# Side-chain replacements in a minibinder against a Weissella DUF5082 protein

The target was a DUF5082 domain-containing protein from Weissella, and the sequence used may be just one domain of it. The site ran along its helices, where hydrophobic side chains lay among many charged ones.

Target sequence: MGQSELDKVKEAANKAINSKVANFRKEYDSKMGQHKQIAQKLERLKDAKRLAEREMSELNSFKSKVNREVKKTAQGSFKGSRRKKFEQSSEQIIKAVKSEYDKNQDEINALNRKIAKLEFEESSVGGAMAEINATISGLMAAIK

The starting binder had 72 residues and two helices: MTERNKKRLKKLEKLIDKWGDDALLNGDFKNDEEFKKKIKKQTDAIKKELLGSFEKFLEKLEKVREILEEVS

In silico complex, binder last:
């Protein structure tokens, strides 16, 4: 085999390697876009979680205040069946606020599950990007 | 505010209105109009605080729900 023909075989092999590298770089860029979108969603969800937890803490404090102030109203002036009726109305308000608290706890639980799912996806996309980079490095090392 | 949250706010308002009416109906004021006015003032102040706080709470929940739908 002549030297000129060996040069053509090496040139064809390098061209094939460079084409594969270009395709993997395109795939890497696509994964980078996905990774950025997941990170943006996570930042927004974590902000929403901080807001929801702050509001839940305030709602719980508010529930305690309602319980104290409503039960303290006209203490000593309501006796017997009249006091029982007033306390029944008071308990309806307390129960309604507790129901709203419980509904929001369910939403926070759902938010936490979504955050955990996206954190796993972020890590998985990051791992795929690292694998693509390792593949590119190996291919580039094979160029002669 | 969403219609769902408007209904939740109105439901609480009705309960608080009933509670305030019950305080005035079931109280033993012994013809003491000053004491009756004091109880009315107390229940009105509690109503204003409860509804204001709950409305703000519901507005914050709408923001959280919007984010959840957006990232779904």
């Amino acid at each position: 085999m002549g030297q000129s023909e060996l040069d053509k075989v090496k040139e064809a092999a390098n061209k094939a390697i460079n084409s594969k590298v270009a395709n993997f770089r395109k795939e890497y860029d696509s994964k980078m876009g996905q990774h950025k979108q997941i990170a943006q969603k996570l930042e927004r969800l974590k902000d929403a979680k901080r807001l929801a937890e702050r509001e839940m803490s305030e709602l719980n404090s508010f529930k305690s205040k309602v319980n104290r102030e409503v039960k303290k109203t006209a203490q000593g002036s309501f006796k017997g069946s009249r006091r029982k009726k007033f306390e029944q109305s008071s308990e309806q308000i307390i129960k309604a606020v507790k129901s709203e608290y419980d509904k929001n706890q369910d939403e926070i639980n759902a938010l936490n599950r979504k955050i955990a799912k996206l954190e796993f996806e972020e890590s998985s996309v990051g791992g795929a990007m690292a694998e693509i980079n390792a593949t590119i490095s190996g291919l580039m090392a094979a160029i002669k | 505010m969403t219609e769902r949250n408007k209904k939740r706010l109105k439901k609480l308002e009705k309960l608080i209105d009933k509670w305030g009416d019950d305080a005035l109906l079931n109280g033993d004021f012994k013809n003491d109009e000053e004491f009756k006015k004091k109880i009315k003032k107390q229940t009105d102040a509690i109503k204003k605080e409860l509804l204001g706080s709950f409305e703000k709470f519901l507005e914050k929940l709408e923001k959280v729900r919007e984010i959840l739908e957006e990232v779904s």

All structures and effects of sequence changes were inferred from computer predictions, and none was measured. Each design was made from the running best and compared with it. Replacements are always in the binder, and residues with three-letter names belong to the target unless marked as the binder's.

## 1. Positions 26 and 50

Asparagine 26 to aspartate was paired with leucine 50 to glutamine. The asparagine had rested against Arg82, and the leucine against Phe62 and Val66. This design was predicted to bind far more weakly and had no reliable pose. A polar group on that hydrophobic patch may have been costly, but the replacements could not be separated.

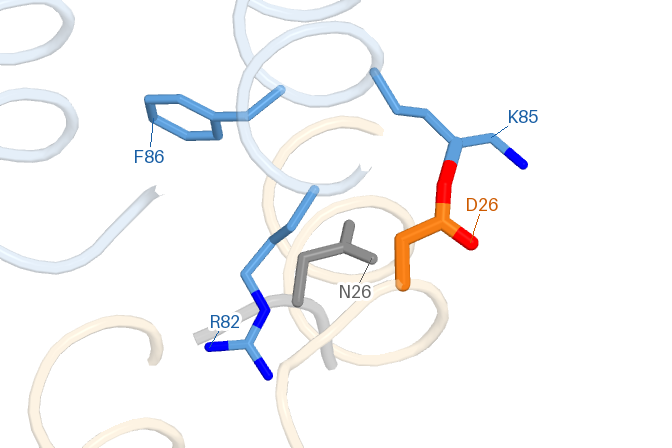
Asparagine 26 to aspartate near Arg82, Lys85 and Phe86, with the old side chain gray, the new one orange and target residues blue. Dashes in these pictures mark polar contacts in a single prediction; a bond that most other predictions lack is treated as absent in the text.

## 2. Positions 4 and 50

Arginine 4 to alanine came with leucine 50 to arginine. The old arginine had only grazed Glu107, while the leucine covered Phe62 and Val66. Predicted binding was weaker. The alanine made no lasting contact. The new arginine kept Phe62 and formed a salt bridge with Glu69, but left Val66 and sat near the like-charged Lys65, whose salt bridge to binder Glu49 disappeared. Charge probably suited this spot poorly, though position 4 may have contributed.

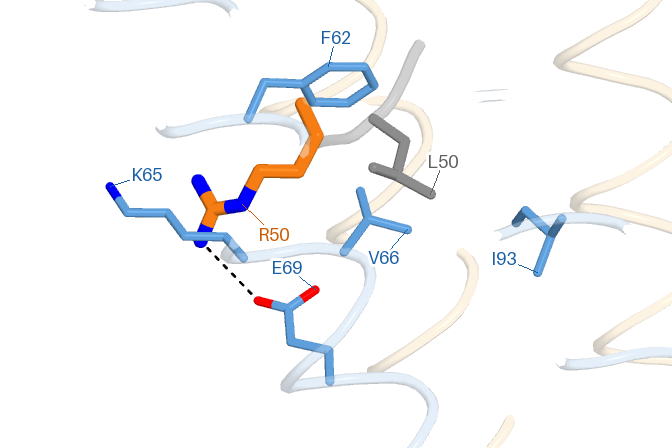
Leucine 50 to arginine among Phe62, Lys65, Val66 and Glu69.

## 3. Position 39

Isoleucine 39 to alanine shortened a second-helix side chain that had leaned on Ala74. The result was predicted to bind more weakly. Alanine had no steady hold on the target, so the isoleucine's hydrophobic reach probably mattered.

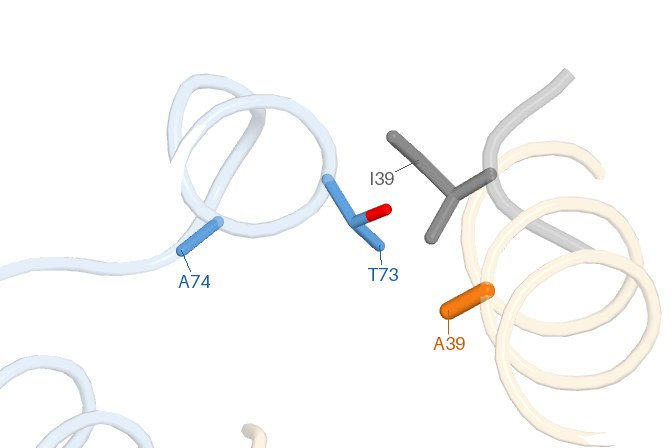
Isoleucine 39 to alanine beside Thr73 and Ala74.

## 4. Position 19

Tryptophan 19 to methionine altered the first helix, where the ring had touched Val70, Phe86, Ser89, Ser90 and Ile93 and hydrogen-bonded to Ser90. Weaker binding was predicted. Methionine retained most of the packing but lost Val70 and the hydrogen bond. A flexible chain apparently could not replace a broad ring with an NH donor.

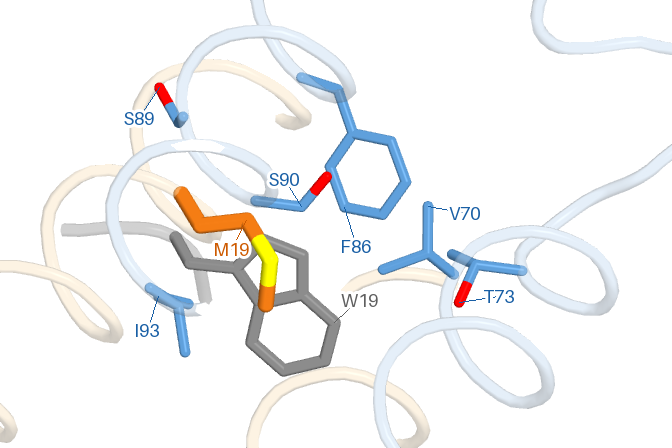
Tryptophan 19 to methionine near Val70, Phe86, Ser90 and Ile93.

## 5. Position 57

Phenylalanine 57 to tyrosine added a hydroxyl to a ring lying against Glu55, Leu59 and Asn104. Predicted binding was about the same. Tyrosine traded Glu55 for Glu100 and hydrogen-bonded to the latter's backbone, perhaps gaining only as much as it gave up.

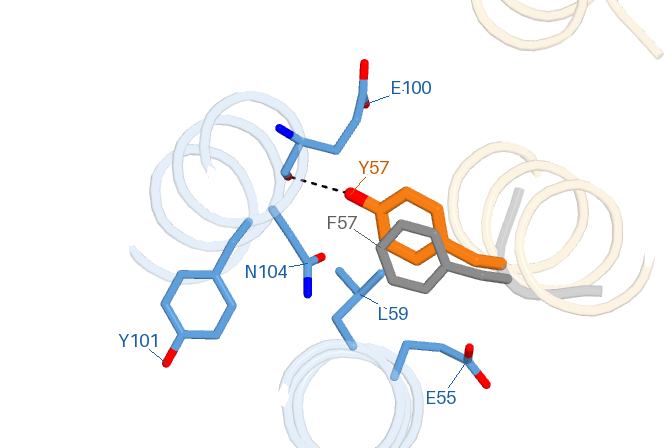
Phenylalanine 57 to tyrosine near Glu55, Leu59, Glu100 and Asn104.

## 6. Positions 60 and 61

Lysine 60 to histidine accompanied leucine 61 to tyrosine. The lysine had touched Leu51 and formed a salt bridge with Glu55, and the leucine had met Asn104. The pair was predicted to bind about as tightly as the running best. Histidine stayed against Glu55 without the bridge, tyrosine met Glu107, and binder Arg65 lost its bridge to Glu107. These charge pairs seemed dispensable, unless the new packing compensated.

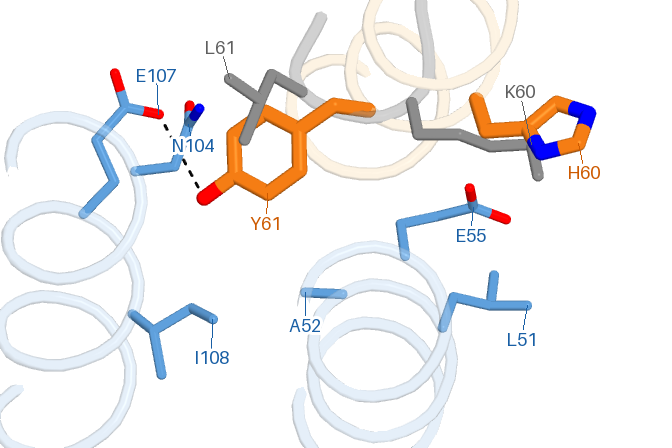
Lysine 60 to histidine and leucine 61 to tyrosine, with Glu55, Asn104 and Glu107.

## 7. Position 26

Asparagine 26 to tryptophan put a large ring where the amide had touched Arg82. Predicted binding hardly moved. Tryptophan lay against Arg82 and Lys85, with a backbone hydrogen bond to Arg82. Covering such flexible, charged side chains may have been worth little.

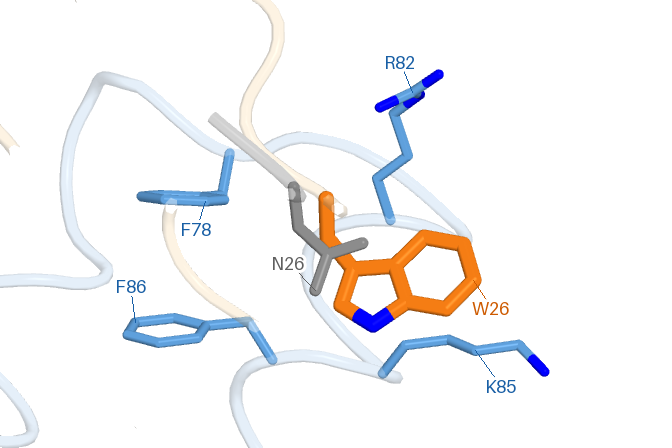
Asparagine 26 to tryptophan near Arg82, Lys85 and Phe86.

## 8. Positions 19 and 72

Tryptophan 19 to serine was combined with serine 72 to glutamine. The ring had spanned Val70, Phe86, Ser90 and Ile93, whereas the terminal serine only brushed Lys114. This design was predicted to bind much more weakly, with no dependable placement on the target. Given design 4, losing the ring was the likelier cause.

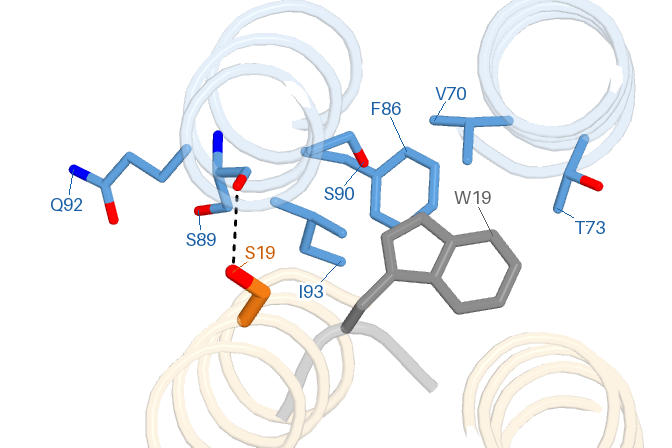
Tryptophan 19 to serine near Val70, Phe86, Ser90 and Ile93.

## 9. Positions 54 and 63

Phenylalanine 54 to tyrosine came with lysine 63 to arginine. The ring had rested on Glu100, and the lysine had scarcely reached Leu51. The prediction was for similar binding. Tyrosine added Leu59 and a hydrogen bond to Glu100, while arginine found no steady partner. Binder Leu50 lost Val66, which may have offset any gain.

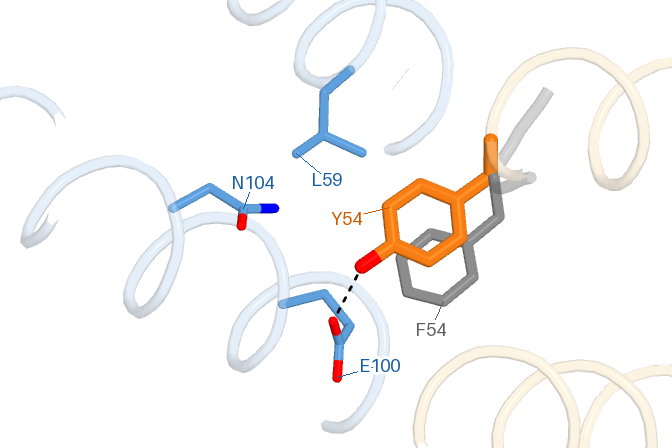
Phenylalanine 54 to tyrosine beside Leu59, Glu100 and Asn104.

## 10. Positions 57 and 64

Phenylalanine 57 to leucine was joined by valine 64 to phenylalanine. The old ring had met Glu55, Leu59 and Asn104, and the valine had met Ala48. Predicted binding stayed level. Leucine exchanged Leu59 for Met56, and the new ring reached Leu45, Ala48, Lys49, Leu111 and Ile115. The contacts did not explain why this wider packing brought no net benefit.

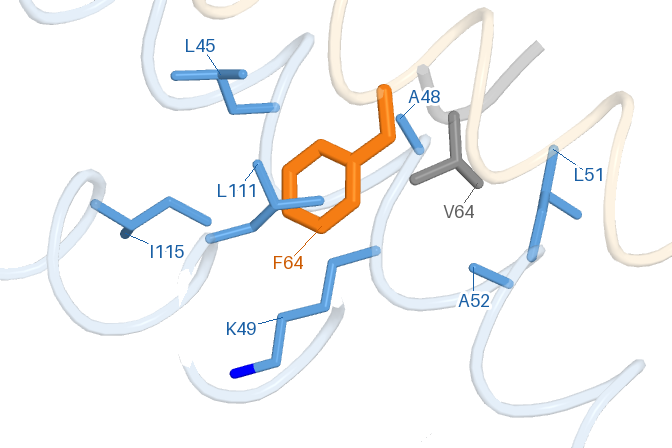
Valine 64 to phenylalanine among Leu45, Ala48, Leu111 and Ile115.

## 11. Positions 60 and 68

Lysine 60 to tryptophan was paired with leucine 68 to methionine. The lysine had touched Leu51 and bridged to Glu55, while the leucine lightly met Leu45 and Leu111. Far weaker binding was predicted, and no trustworthy pose emerged. Tryptophan may have been too bulky, but neither replacement was tested alone.

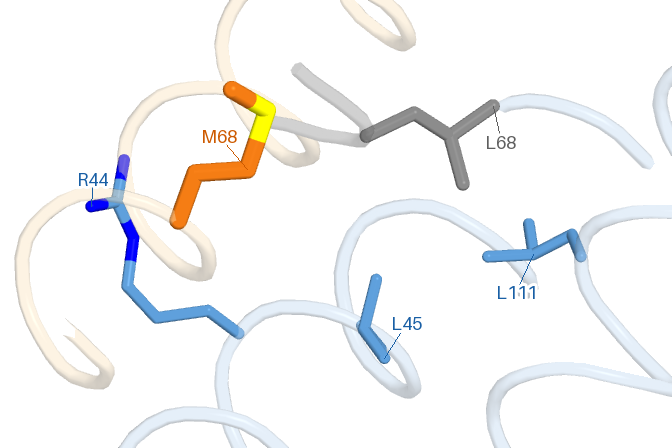
Leucine 68 to methionine, laid onto the earlier design's pose near Arg44, Leu45 and Leu111.

## 12. Positions 42 and 57

Glutamine 42 to arginine came with phenylalanine 57 to isoleucine. The glutamine had skimmed Thr73, and the ring had lain against Glu55, Leu59 and Asn104. This design was predicted to bind more tightly and became the running best, carrying both replacements forward. Arginine formed a salt bridge with Glu69, isoleucine settled against Glu58, Leu59 and Phe62, and binder Phe54 also reached Phe62. The charge pairing, the repacking or both could have helped.

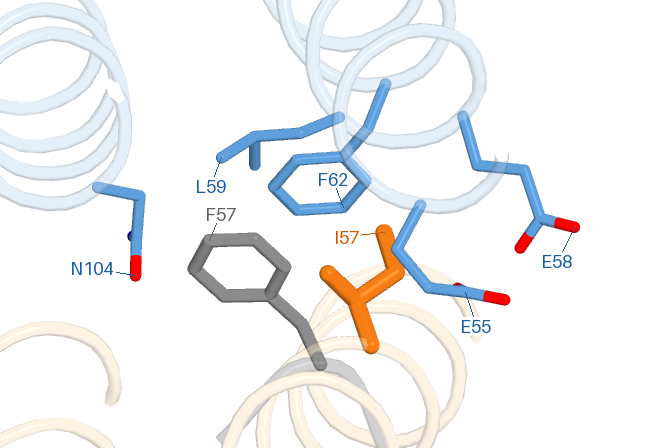
Phenylalanine 57 to isoleucine near Glu55, Glu58, Leu59 and Phe62.

## 13. Position 64

Valine 64 to glycine removed a side chain that by then sat against Leu51 and Ala52. Tighter binding was predicted, and the glycine was kept. It only grazed Ala48 and Leu111, but far away, binder Arg8 gained packing with Lys103, a hydrogen bond to Asn104 and a salt bridge with Glu107. Glycine usually destabilizes helices, and the local contacts did not explain the gain. The binder may have reseated itself.

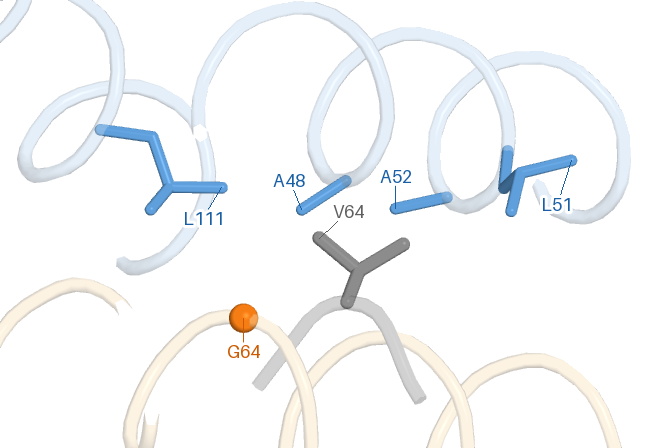
Valine 64 to glycine near Ala48, Leu51, Ala52 and Leu111.

## 14. Position 71

Valine 71 to asparagine changed the binder's tail, where valine had touched Lys41, Leu45 and Lys114. Predicted binding was essentially unchanged, so the running best stood. Asparagine held no steady contact, suggesting that the valine's packing had contributed little.

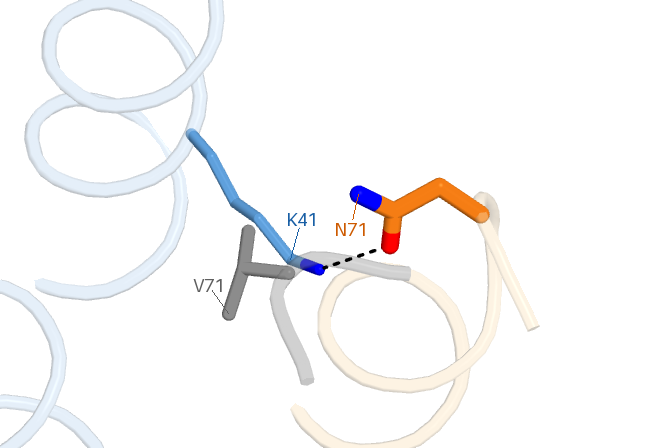
Valine 71 to asparagine near Lys41, with the old binder laid onto the new pose.

## 15. Positions 26 and 71

Asparagine 26 to alanine was combined with valine 71 to asparagine. The old residues had touched Arg82 and the Lys41, Leu45 and Lys114 patch, respectively. The pair was predicted to bind more tightly, and both entered the running best. Alanine lay against Phe86, while the new asparagine again had no steady partner. Binder Phe29 gained Gly76, and binder Ser53 hydrogen-bonded to Glu55. Since design 14 was neutral, the alanine probably deserved the credit, perhaps as a small, helix-favoring group that fitted against the ring.

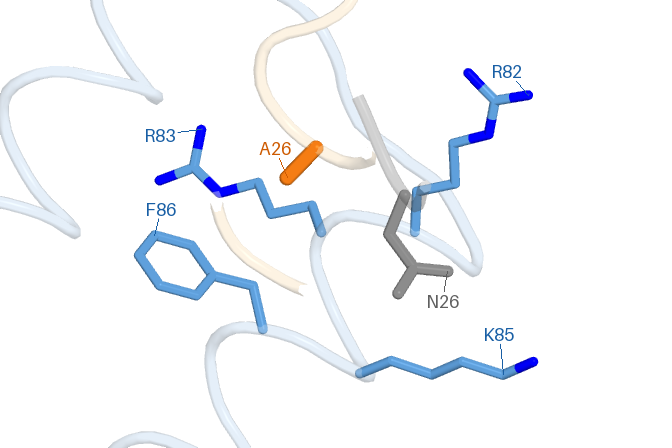
Asparagine 26 to alanine beside Arg82, Lys85 and Phe86.

## 16. Position 16

Isoleucine 16 to methionine replaced a first-helix residue touching Phe62 and Ile93. Predicted binding was comparable to the running best. Methionine kept the same partners, so hydrophobic character seemed to matter more than branching.

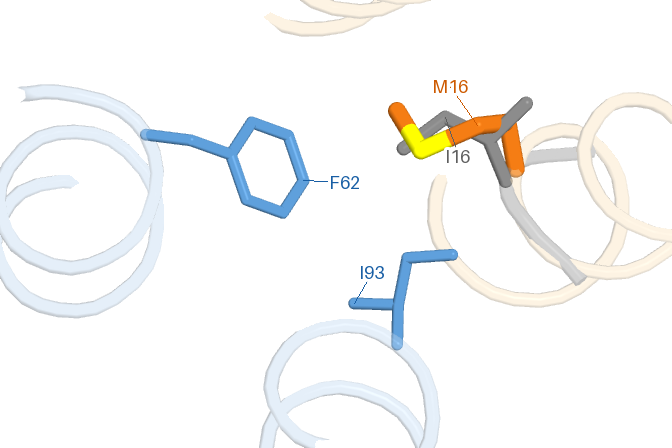
Isoleucine 16 to methionine beside Phe62 and Ile93.

## 17. Positions 54 and 60

Phenylalanine 54 to alanine accompanied lysine 60 to phenylalanine. The old ring had met Leu59 and Glu100, and the lysine had met Leu51 and Ala52. No real change in binding was predicted. Alanine lost touch with the target, while the new ring took over the lysine's partners. Either the ring at 54 was dispensable or the one at 60 made up for it.

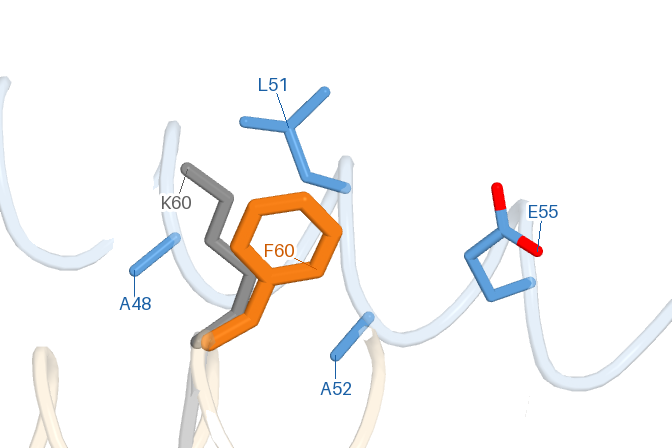
Lysine 60 to phenylalanine near Leu51, Ala52 and Glu55.

## 18. Positions 53 and 54

Serine 53 to aspartate came with phenylalanine 54 to lysine. The serine had hydrogen-bonded to Glu55 and touched Leu59, and the ring had covered Leu59 and Glu100. This design was predicted to bind far more weakly, and its pose was uncertain. Given design 17, ring loss alone seemed an unlikely cause. Aspartate may have repelled Glu55, or either new charge may have suited Leu59 poorly.

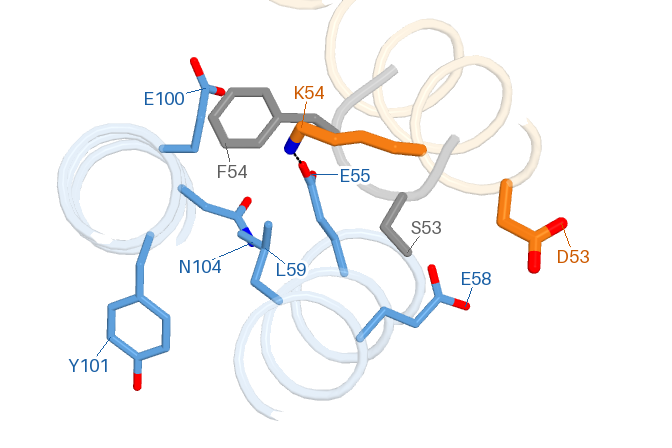
Serine 53 to aspartate and phenylalanine 54 to lysine near Glu55, Leu59 and Glu100.

## What the predictions favored

The overall best was design 15, which carried alanine 26, arginine 42, isoleucine 57, glycine 64 and asparagine 71. Its interface was modelled with confidence, and it was predicted to bind far more tightly than the starting binder.

Its sequence: MTERNKKRLKKLEKLIDKWGDDALLAGDFKNDEEFKKKIKKRTDAIKKELLGSFEKILEKLEKGREILEENS

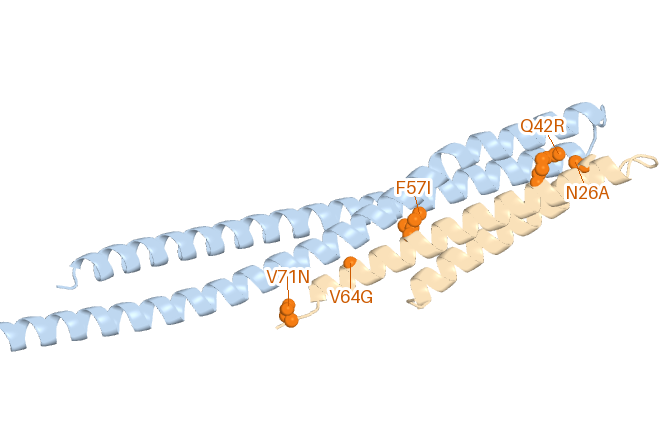
The final complex, with the target pale blue, the binder pale orange and side chains that differ from the start as orange spheres.

The predictions favored a hydrophobic center: tryptophan at binder position 19 against Phe86 and Ile93, hydrogen-bonded to Ser90, with isoleucine or methionine at 16 and, on less direct evidence, leucine at 50 against Phe62. Isoleucine was preferred to alanine at 39. Arginine at 42 facing Glu69 and isoleucine at 57 were favored as a pair. Around the center, binder Arg8, Glu49, Lys56, Arg65 and Glu70 met opposite charges on the target, though most of these pairings went untested.

Small residues did best at binder positions 26 and 64, where large rings brought no net gain, and 71 needed no hydrophobic side chain. The predictions argued against shrinking 19 or 39. Less certainly, because the replacements came in pairs, they also disfavored polar or charged residues at 50, charges at 53 and 54, and tryptophan at 60 together with methionine at 68.